# Engineering an antibody Fv against ribosomal protein L38

A methionine at the very start of the target chain offered a flexible, hydrophobic side chain amid strands rich in lysine and arginine. The target was eukaryotic 60S ribosomal protein L38, and the binder was an antibody Fv. All structures and outcomes described here were computed, and none was measured.

Target sequence: MPKQIHEIKDFLLTARRKDARSVRIKRAKGAVKFKVRCSRYLYTLCVHDADKANKLKQSLPPGLSVQEI

Starting design: VH: EVQLLESGGGLVQPGGSLRLSCAASGFTFSSYIMMWVRQAPGKGLEWVSSILEDGSDTFYADTVKGRFTISRDNSKNTLYLQMNSLRAEDTAVYYCARLSETDWDDKDYWGQGTLVTVSS VL: QSALTQPASVSGSPGQSITISCTGTSSIDLSKLYVSWYQQHPGKAPKLMIYDTDDRPSGVSNRFSGSKSGNTASLTISGLQAEDEADYYCSSWTDSDKLVFGTGTKVTVL

Predicted starting complex, target first:
Amino acid sequence: MPKQIHEIKDFLLTARRKDARSVRIKRAKGAVKFKVRCSRYLYTLCVHDADKANKLKQSLPPGLSVQEI
Amino acid sequence: EVQLLESGGGLVQPGGSLRLSCAASGFTFSSYIMMWVRQAPGKGLEWVSSILEDGSDTFYADTVKGRFTISRDNSKNTLYLQMNSLRAEDTAVYYCARLSETDWDDKDYWGQGTLVTVSS
Amino acid sequence: QSALTQPASVSGSPGQSITISCTGTSSIDLSKLYVSWYQQHPGKAPKLMIYDTDDRPSGVSNRFSGSKSGNTASLTISGLQAEDEADYYCSSWTDSDKLVFGTGTKVTVL
Repeated sequence: MPKQIHEIKDFLLTARRKDARSVRIKRAKGAVKFKVRCSRYLYTLCVHDADKANKLKQSLPPGLSVQEI
Repeated sequence: EVQLLESGGGLVQPGGSLRLSCAASGFTFSSYIMMWVRQAPGKGLEWVSSILEDGSDTFYADTVKGRFTISRDNSKNTLYLQMNSLRAEDTAVYYCARLSETDWDDKDYWGQGTLVTVSS
Repeated sequence: QSALTQPASVSGSPGQSITISCTGTSSIDLSKLYVSWYQQHPGKAPKLMIYDTDDRPSGVSNRFSGSKSGNTASLTISGLQAEDEADYYCSSWTDSDKLVFGTGTKVTVL
């Protein structure tokens, strides 16, 4: 089930959950979209600041599979 | 190639029952949320029901809740819709669908649809 | 079941750009939700044209673009072609795990 996350801190908390499986990152004009797959929901965060998006990518849990598309 | 093939549609009287099936192939069926979407003749799309990958939870439109039951058999790659207490307003083409928002796929897949007609 | 509001029809000439609106209800605030767009030709199943408000699936022409401002999402078709004549539906997943479609828009190419 798709869900929207609105804040970077909430995405990080979601990505640290035991049931988080993987993250997908898509870069576009003016925004970077992050998706974290959990057991029930696919959570999406839209980040408009490129520096914050890069810092978020660096802050993802090290054991989590990350794919940039 | 992903394929979804609905069956079980037909003519039924009000108050009757019908069971729809959707045979899936070309993908790992147990990895995807599945759903039914219907379209009355000449009308728009209406979501009917969804089921999680393992069948652990189900969701229904208010218009069908209590009358319709979605289920899946992952060993047979088949999605089902049991329709009870049918009404004239349930007349529609019923589509089996796998929407892109369920995993890393940016495409959706729809069957050809099966027509259900509820008429006296 | 609430439906998202779309104009009943939109028309344009070949080569023009057209825009289809999709407006949320008092209970469905699109400013907080992602929007998808589907194209449906007569007798055919729908085809996804836009997801996550402004992303195109692979294989969909870049003539199709999506956007959102407040409670209104928009699908823009640039360089209108005869094959774009179809019905178009917006959709969104609500916070209550229900999928909602728009009322549908018939696009006519003059």

Residues were numbered sequentially along each chain, with binder positions labelled heavy or light. At the start, heavy I33, L52 and F59 and light W93 and D97 surrounded target M1, while acidic binder residues paired with target K3, K26, K33, K35, R37 and R40. Each design was made from, and compared with, the best so far, called the reference.

## 1. Heavy W104F

Heavy W104, in CDR-H3, lay against target R24 and K35. Changing it to phenylalanine gave a better predicted binder, which became the reference.

The smaller ring kept both contacts and added target S22, V23, R37 and L42, and a backbone hydrogen bond formed with R24. Phenylalanine may have settled more easily among the long hydrocarbon stems of the basic side chains.

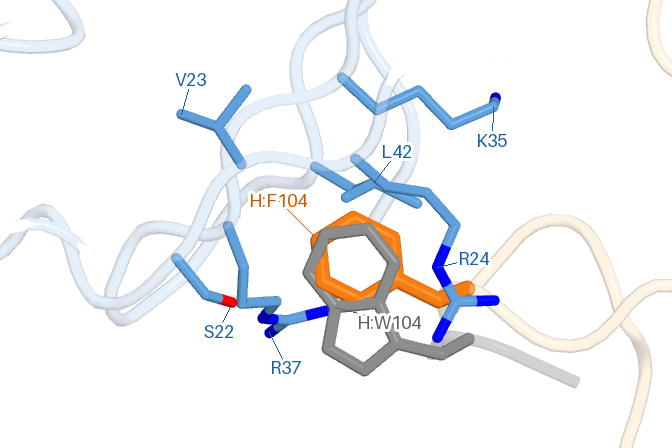
Heavy W104F, with the old side chain in gray, the new in orange, and target residues including R24, K35 and R37 in blue. Throughout, dashed lines are the polar contacts of just the one model drawn; the discussion ignores those that don't recur across predictions.

## 2. Light L33A and Y34L

In CDR-L1, light L33 only grazed target Q4, while light Y34 rested on target Q4 and T44. The L33A/Y34L variant showed improved predicted binding and was carried forward.

The smaller residues touched the same partners, and two salt bridges disappeared: heavy E53 with target R37, and light D97 with target K3. The contacts did not explain the gain, and neither change could be credited alone.

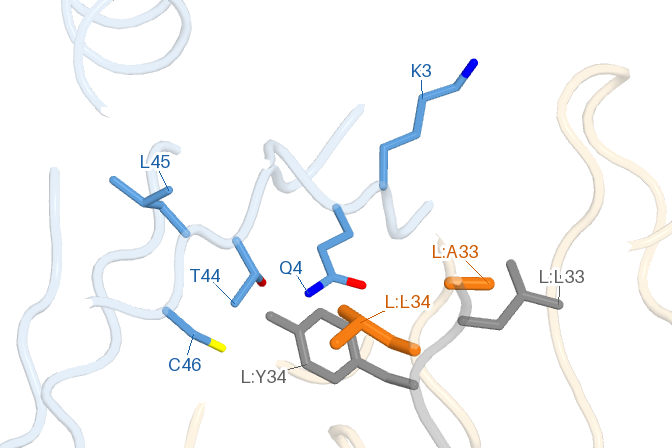
Light L33A and Y34L near target K3, Q4 and T44.

## 3. Light K32Y and D95S

Light K32 lay against target H6, and light D95, in CDR-L3, brushed target K3. With K32Y and D95S, modelled target engagement was comparable to that of the reference, which was retained.

Light Y32 kept the H6 contact and added a backbone hydrogen bond there, light S95 made one with K3, and light D97 regained its salt bridge. These additions brought no evident net benefit.

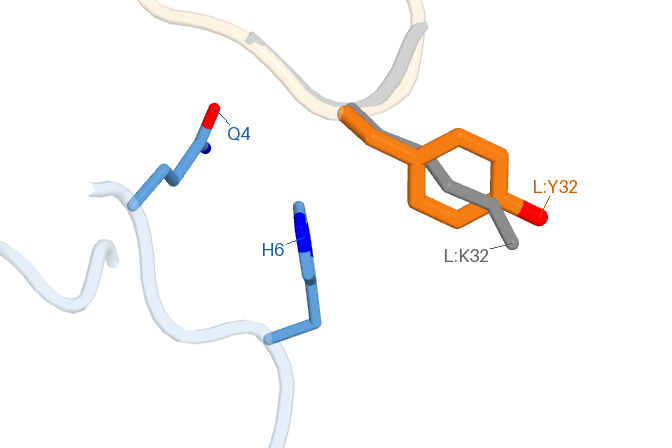
Light K32Y beside target Q4 and H6.

## 4. Heavy F104W

In the current reference, heavy F104 contacted target R24 and K35. When it was returned to tryptophan, predicted affinity held steady, and phenylalanine stayed.

The indole also reached target V23, R37 and L42. The advantage of phenylalanine in design 1 therefore seemed to depend on context, since either ring served once CDR-L1 had changed.

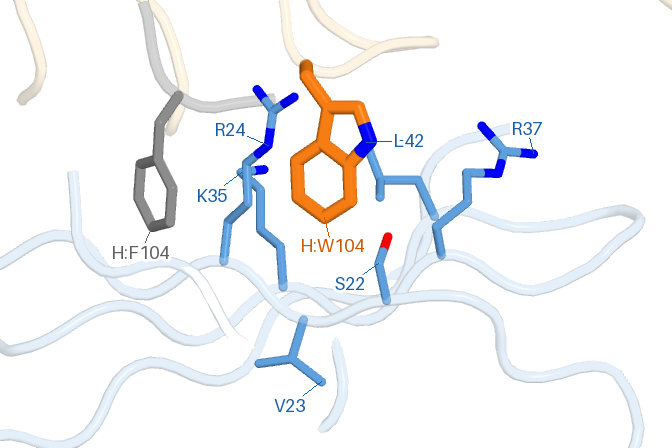
Heavy F104W near target R24, K35 and L42, with the old binder laid onto the new pose.

## 5. Light D97P

Light D97 touched target M1 and Y41 and was hydrogen-bonded to the latter. Proline here produced no change in predicted binding and was not adopted.

Its ring kept both contacts but lost the hydrogen bond. Elsewhere, heavy S50 reached target M1, heavy E53 paired with target R37, and light L34 gained a backbone hydrogen bond to target Q4. The bond to Y41 was probably either dispensable or offset by these gains.

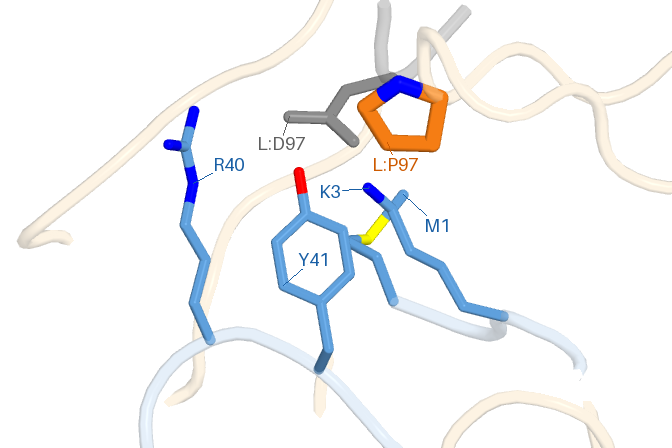
Light D97P among target M1, K3, R40 and Y41.

## 6. Light W93F

Light W93, in CDR-L3, covered target M1 and P2. The W93F variant showed improved computed binding and became the reference.

Phenylalanine held both contacts. Heavy E101 now touched target M1 while heavy F59 left it, and light L34 gained a backbone hydrogen bond to target Q4. A compact, nonpolar ring may have let the target's N-terminus sit better between the two chains.

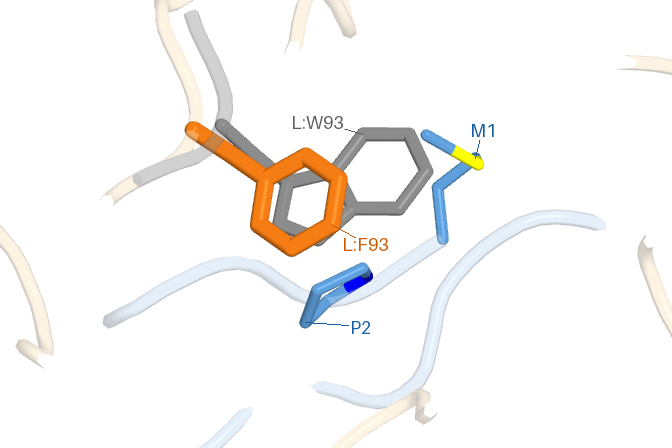
Light W93F beside target M1 and P2.

## 7. Heavy S100H

Heavy S100, in CDR-H3, had no consistent contact with the target. Histidine at this position reduced predicted engagement relative to the reference, so serine was kept.

Histidine found no steady partner either. However, heavy T102 lost its backbone hydrogen bond to target K35, heavy D103 left target L42, and heavy F59 replaced heavy L52 against target M1. The larger side chain probably acted indirectly, by reshaping the loop.

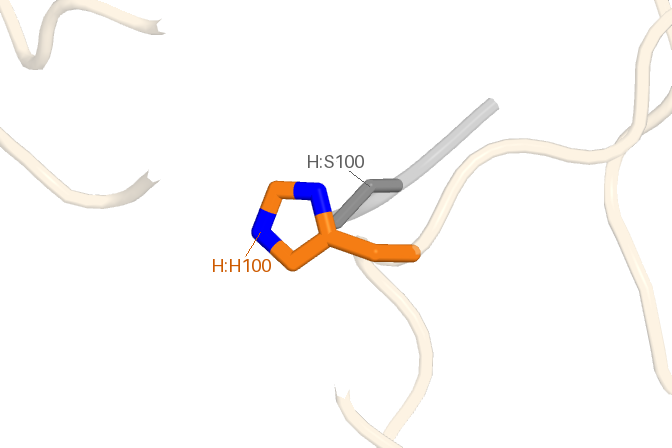
Heavy S100H, with no target residue close enough to be drawn.

## 8. Heavy E101T

Heavy E101 lay against target M1, hydrogen-bonded to its backbone, and formed a salt bridge with target R37. For the E101T variant, predicted affinity declined, and the change was dropped.

Threonine made only a backbone hydrogen bond with R37, and heavy T102 and D103 again lost target K35 and L42. A short, neutral side chain apparently could not link M1 and R37 as glutamate had.

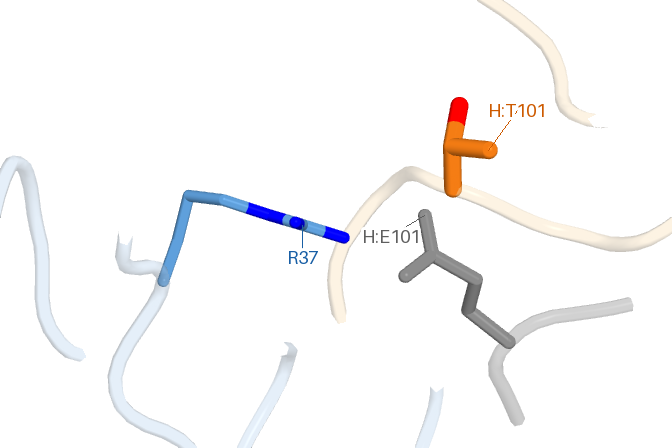
Heavy E101T near target R37, with the old binder laid onto the new pose.

## 9. Light F93M and D95S

Light F93 rested on target M1 and P2, and light D95 made a backbone hydrogen bond with target K3. Together, F93M and D95S gave a far worse predicted binder, and neither was kept.

Light M93 still touched M1 and P2, but light S95 scarcely reached K3. Heavy E101 no longer packed against target M1, and light K32 lost a backbone hydrogen bond to target H6. Because D95S had been tolerated in design 3, loss of the rigid ring was a plausible cause, although it was not tested alone.

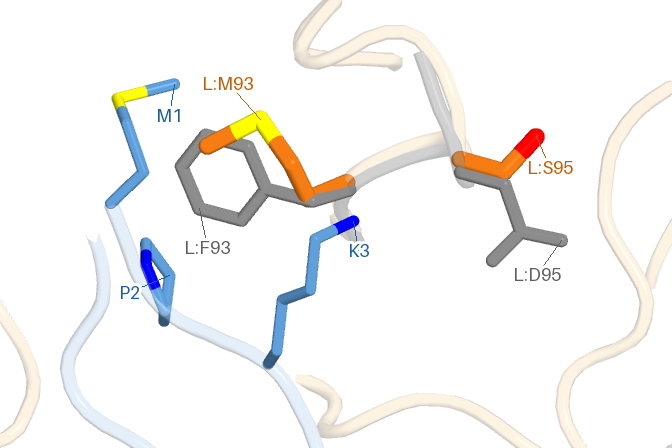
Light F93M and D95S beside target M1, P2 and K3.

## 10. Heavy F104Y

In the reference from design 6, heavy F104 lay across target R24, I25, K26, K33 and K35. The F104Y variant showed reduced modelled binding and was set aside.

Tyrosine only skimmed R24, while heavy E101 lost its salt bridge to target R37 and heavy T102 its bond to target K35. Since the larger tryptophan had been tolerated earlier, the polar hydroxyl at the ring's tip seemed a likelier problem than bulk.

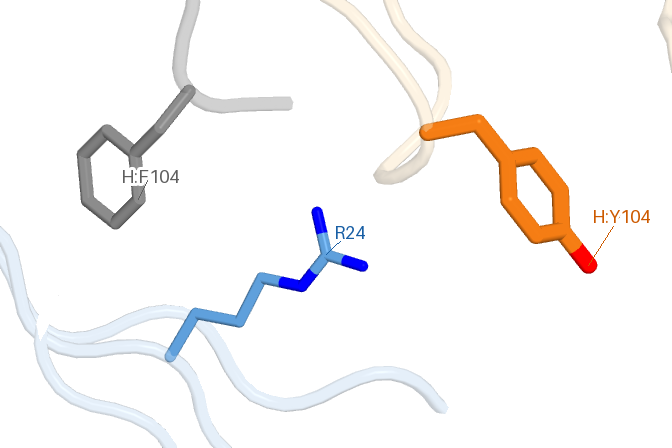
Heavy F104Y near target R24, with the old binder laid onto the new pose.

## 11. Light D54E and D97W

Light D54, in CDR-L2, formed a salt bridge with target K33, while light D97 contacted target M1 and Y41 and now paired with R40. With D54E and D97W, predicted engagement fell far below that of the reference, and both were discarded.

The model could not place this binder reliably, so no new contacts could be assigned. Tryptophan may have crowded the region around M1, or the longer glutamate may have fitted K33 poorly.

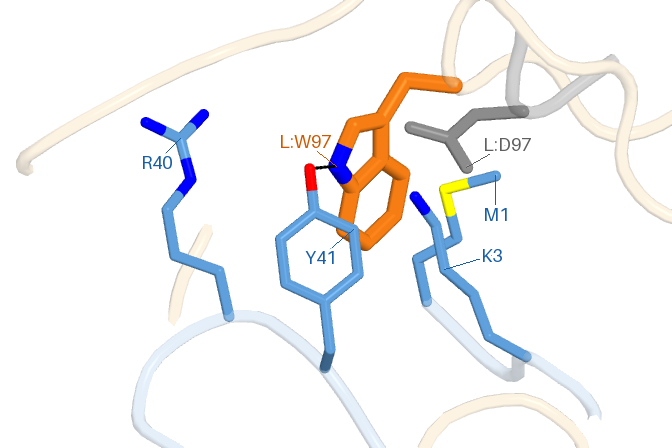
Light D97W with target M1, K3, R40 and Y41.

## 12. Light D54Q and F93Y

Light D54 paired with target K33, and light F93 covered target M1 and P2. For the D54Q/F93Y variant, computed affinity declined, leaving the reference in place.

Neutral glutamine lost the salt bridge and hardly touched K33. Tyrosine kept the ring's contacts, but heavy I33, L52 and E101 stopped packing against target M1, even as heavy F59 returned to it. The lost charge, the added hydroxyl or both could have been responsible.

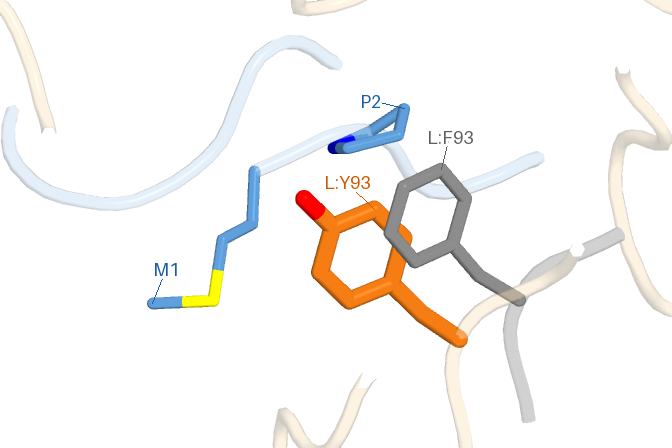
Light F93Y beside target M1 and P2.

## 13. Heavy I33F and light L34E

Heavy I33, in CDR-H1, touched target M1. Light L34 rested on target Q4 and T44, with a backbone hydrogen bond to Q4. Combining I33F and L34E gave a far worse predicted binder, which was not pursued.

Heavy F33 still met M1, but heavy L52 and E101 lost their hold on it. Light E34 hydrogen-bonded to Q4 without leucine's packing. Crowding at M1 and a charge in place of a nonpolar contact were both plausible causes.

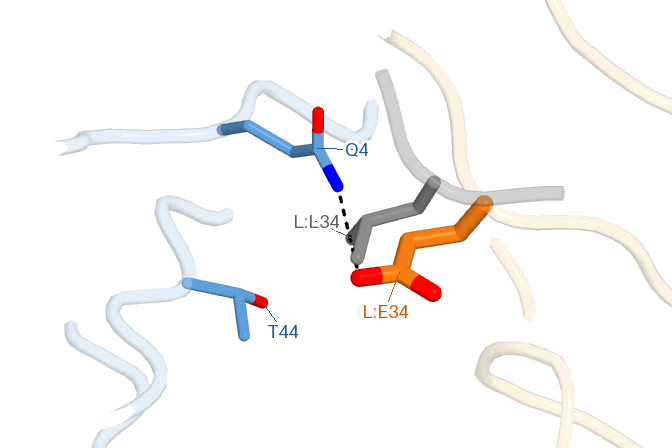
Light L34E beside target Q4 and T44.

## 14. Light D95F

Light D95 met target K3 through a backbone hydrogen bond. The D95F variant showed unchanged predicted binding, and aspartate was retained.

Phenylalanine preserved the bond, and no other contacts shifted. This position apparently contributed through its main chain, which would explain why such different side chains were interchangeable.

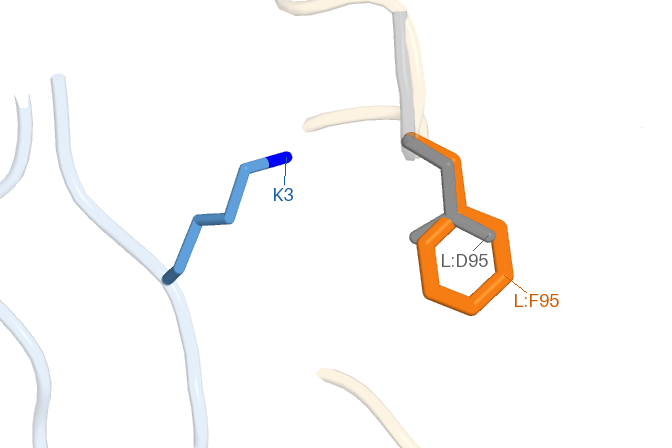
Light D95F beside target K3.

## 15. Heavy E101Y

Heavy E101 linked target M1 and R37. Changing it to tyrosine reduced modelled engagement relative to the reference, so glutamate remained.

The ring lay against target P2 and made none of glutamate's contacts. As with threonine, heavy T102 and D103 lost target K35 and L42, and light D55 lost its salt bridge to target K26. Similar losses with a small and a large neutral residue suggested that the carboxylate helped to position the loop.

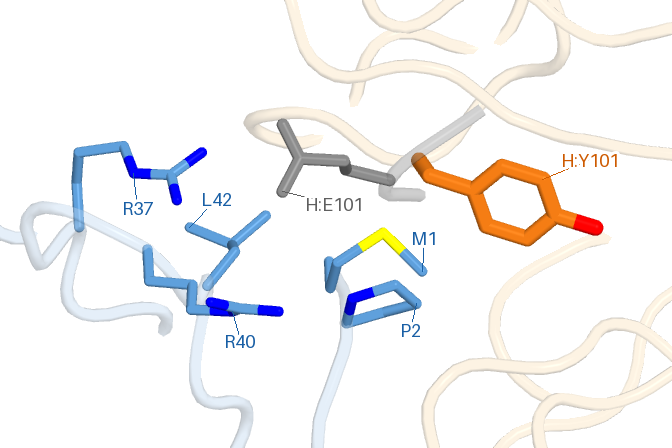
Heavy E101Y among target M1, P2, R37, R40 and L42.

## 16. Heavy F104L

Heavy F104 spanned target R24 to K26, K33 and K35. For the F104L variant, predicted affinity declined, and the change was not kept.

Leucine made only glancing contact with R24. Heavy D103 gained bonds to target R24 and R37, but heavy E101 lost target M1 and heavy T102 its bond to target K35. Hydrophobicity alone seemed insufficient, perhaps because this surface needed a flat ring.

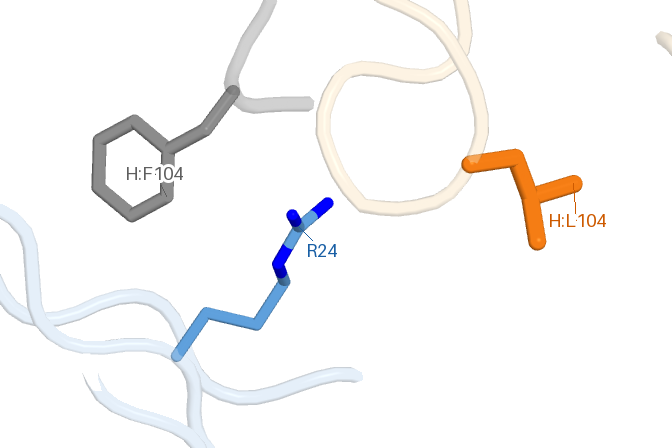
Heavy F104L near target R24, with the old binder laid onto the new pose.

## The final design

Design 6 was the best overall, carrying heavy W104F and light L33A, Y34L and W93F. It was predicted to bind far better than the starting design, and its interface was modelled with confidence.

Final sequence: VH: EVQLLESGGGLVQPGGSLRLSCAASGFTFSSYIMMWVRQAPGKGLEWVSSILEDGSDTFYADTVKGRFTISRDNSKNTLYLQMNSLRAEDTAVYYCARLSETDFDDKDYWGQGTLVTVSS VL: QSALTQPASVSGSPGQSITISCTGTSSIDLSKALVSWYQQHPGKAPKLMIYDTDDRPSGVSNRFSGSKSGNTASLTISGLQAEDEADYYCSSFTDSDKLVFGTGTKVTVL

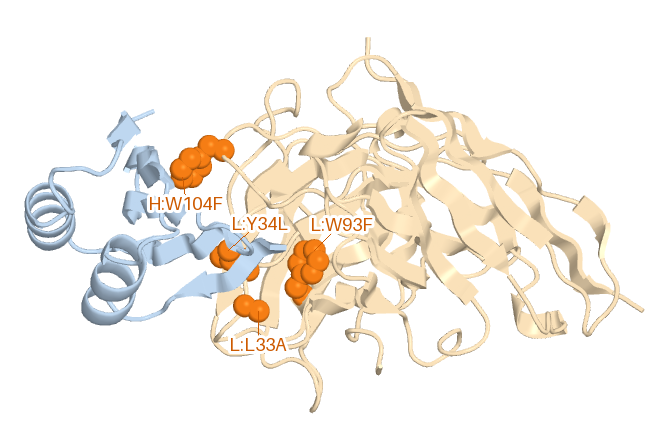
The whole final complex, with the target in pale blue, the binder in pale orange and the side chains that differ from the start as orange spheres.

## What the target wanted from a binder

The predictions favored a snug enclosure for target M1, lined by heavy I33, L52 and L99 and light F93, where phenylalanine outperformed tryptophan. They favored glutamate at heavy 101, linking target M1 to R37, and phenylalanine at heavy 104, lying across the basic strands, although tryptophan matched it in one background.

Alanine and leucine at light 33 and 34 were favored as a pair near target Q4 and T44. Light D52, D54 and D55 supplied negative charge to target K35, K33 and K26, though their individual value was not isolated. Light 95 tolerated phenylalanine, and light 97 tolerated proline.

The predictions argued against histidine at heavy 100, threonine or tyrosine at heavy 101, and tyrosine or leucine at heavy 104. They also disfavored light D54Q with F93Y and, more strongly, light F93M with D95S, light D54E with D97W, and heavy I33F with light L34E. Overall, they favored keeping the packing around target M1 intact and CDR-H3 seated against target K35 and L42.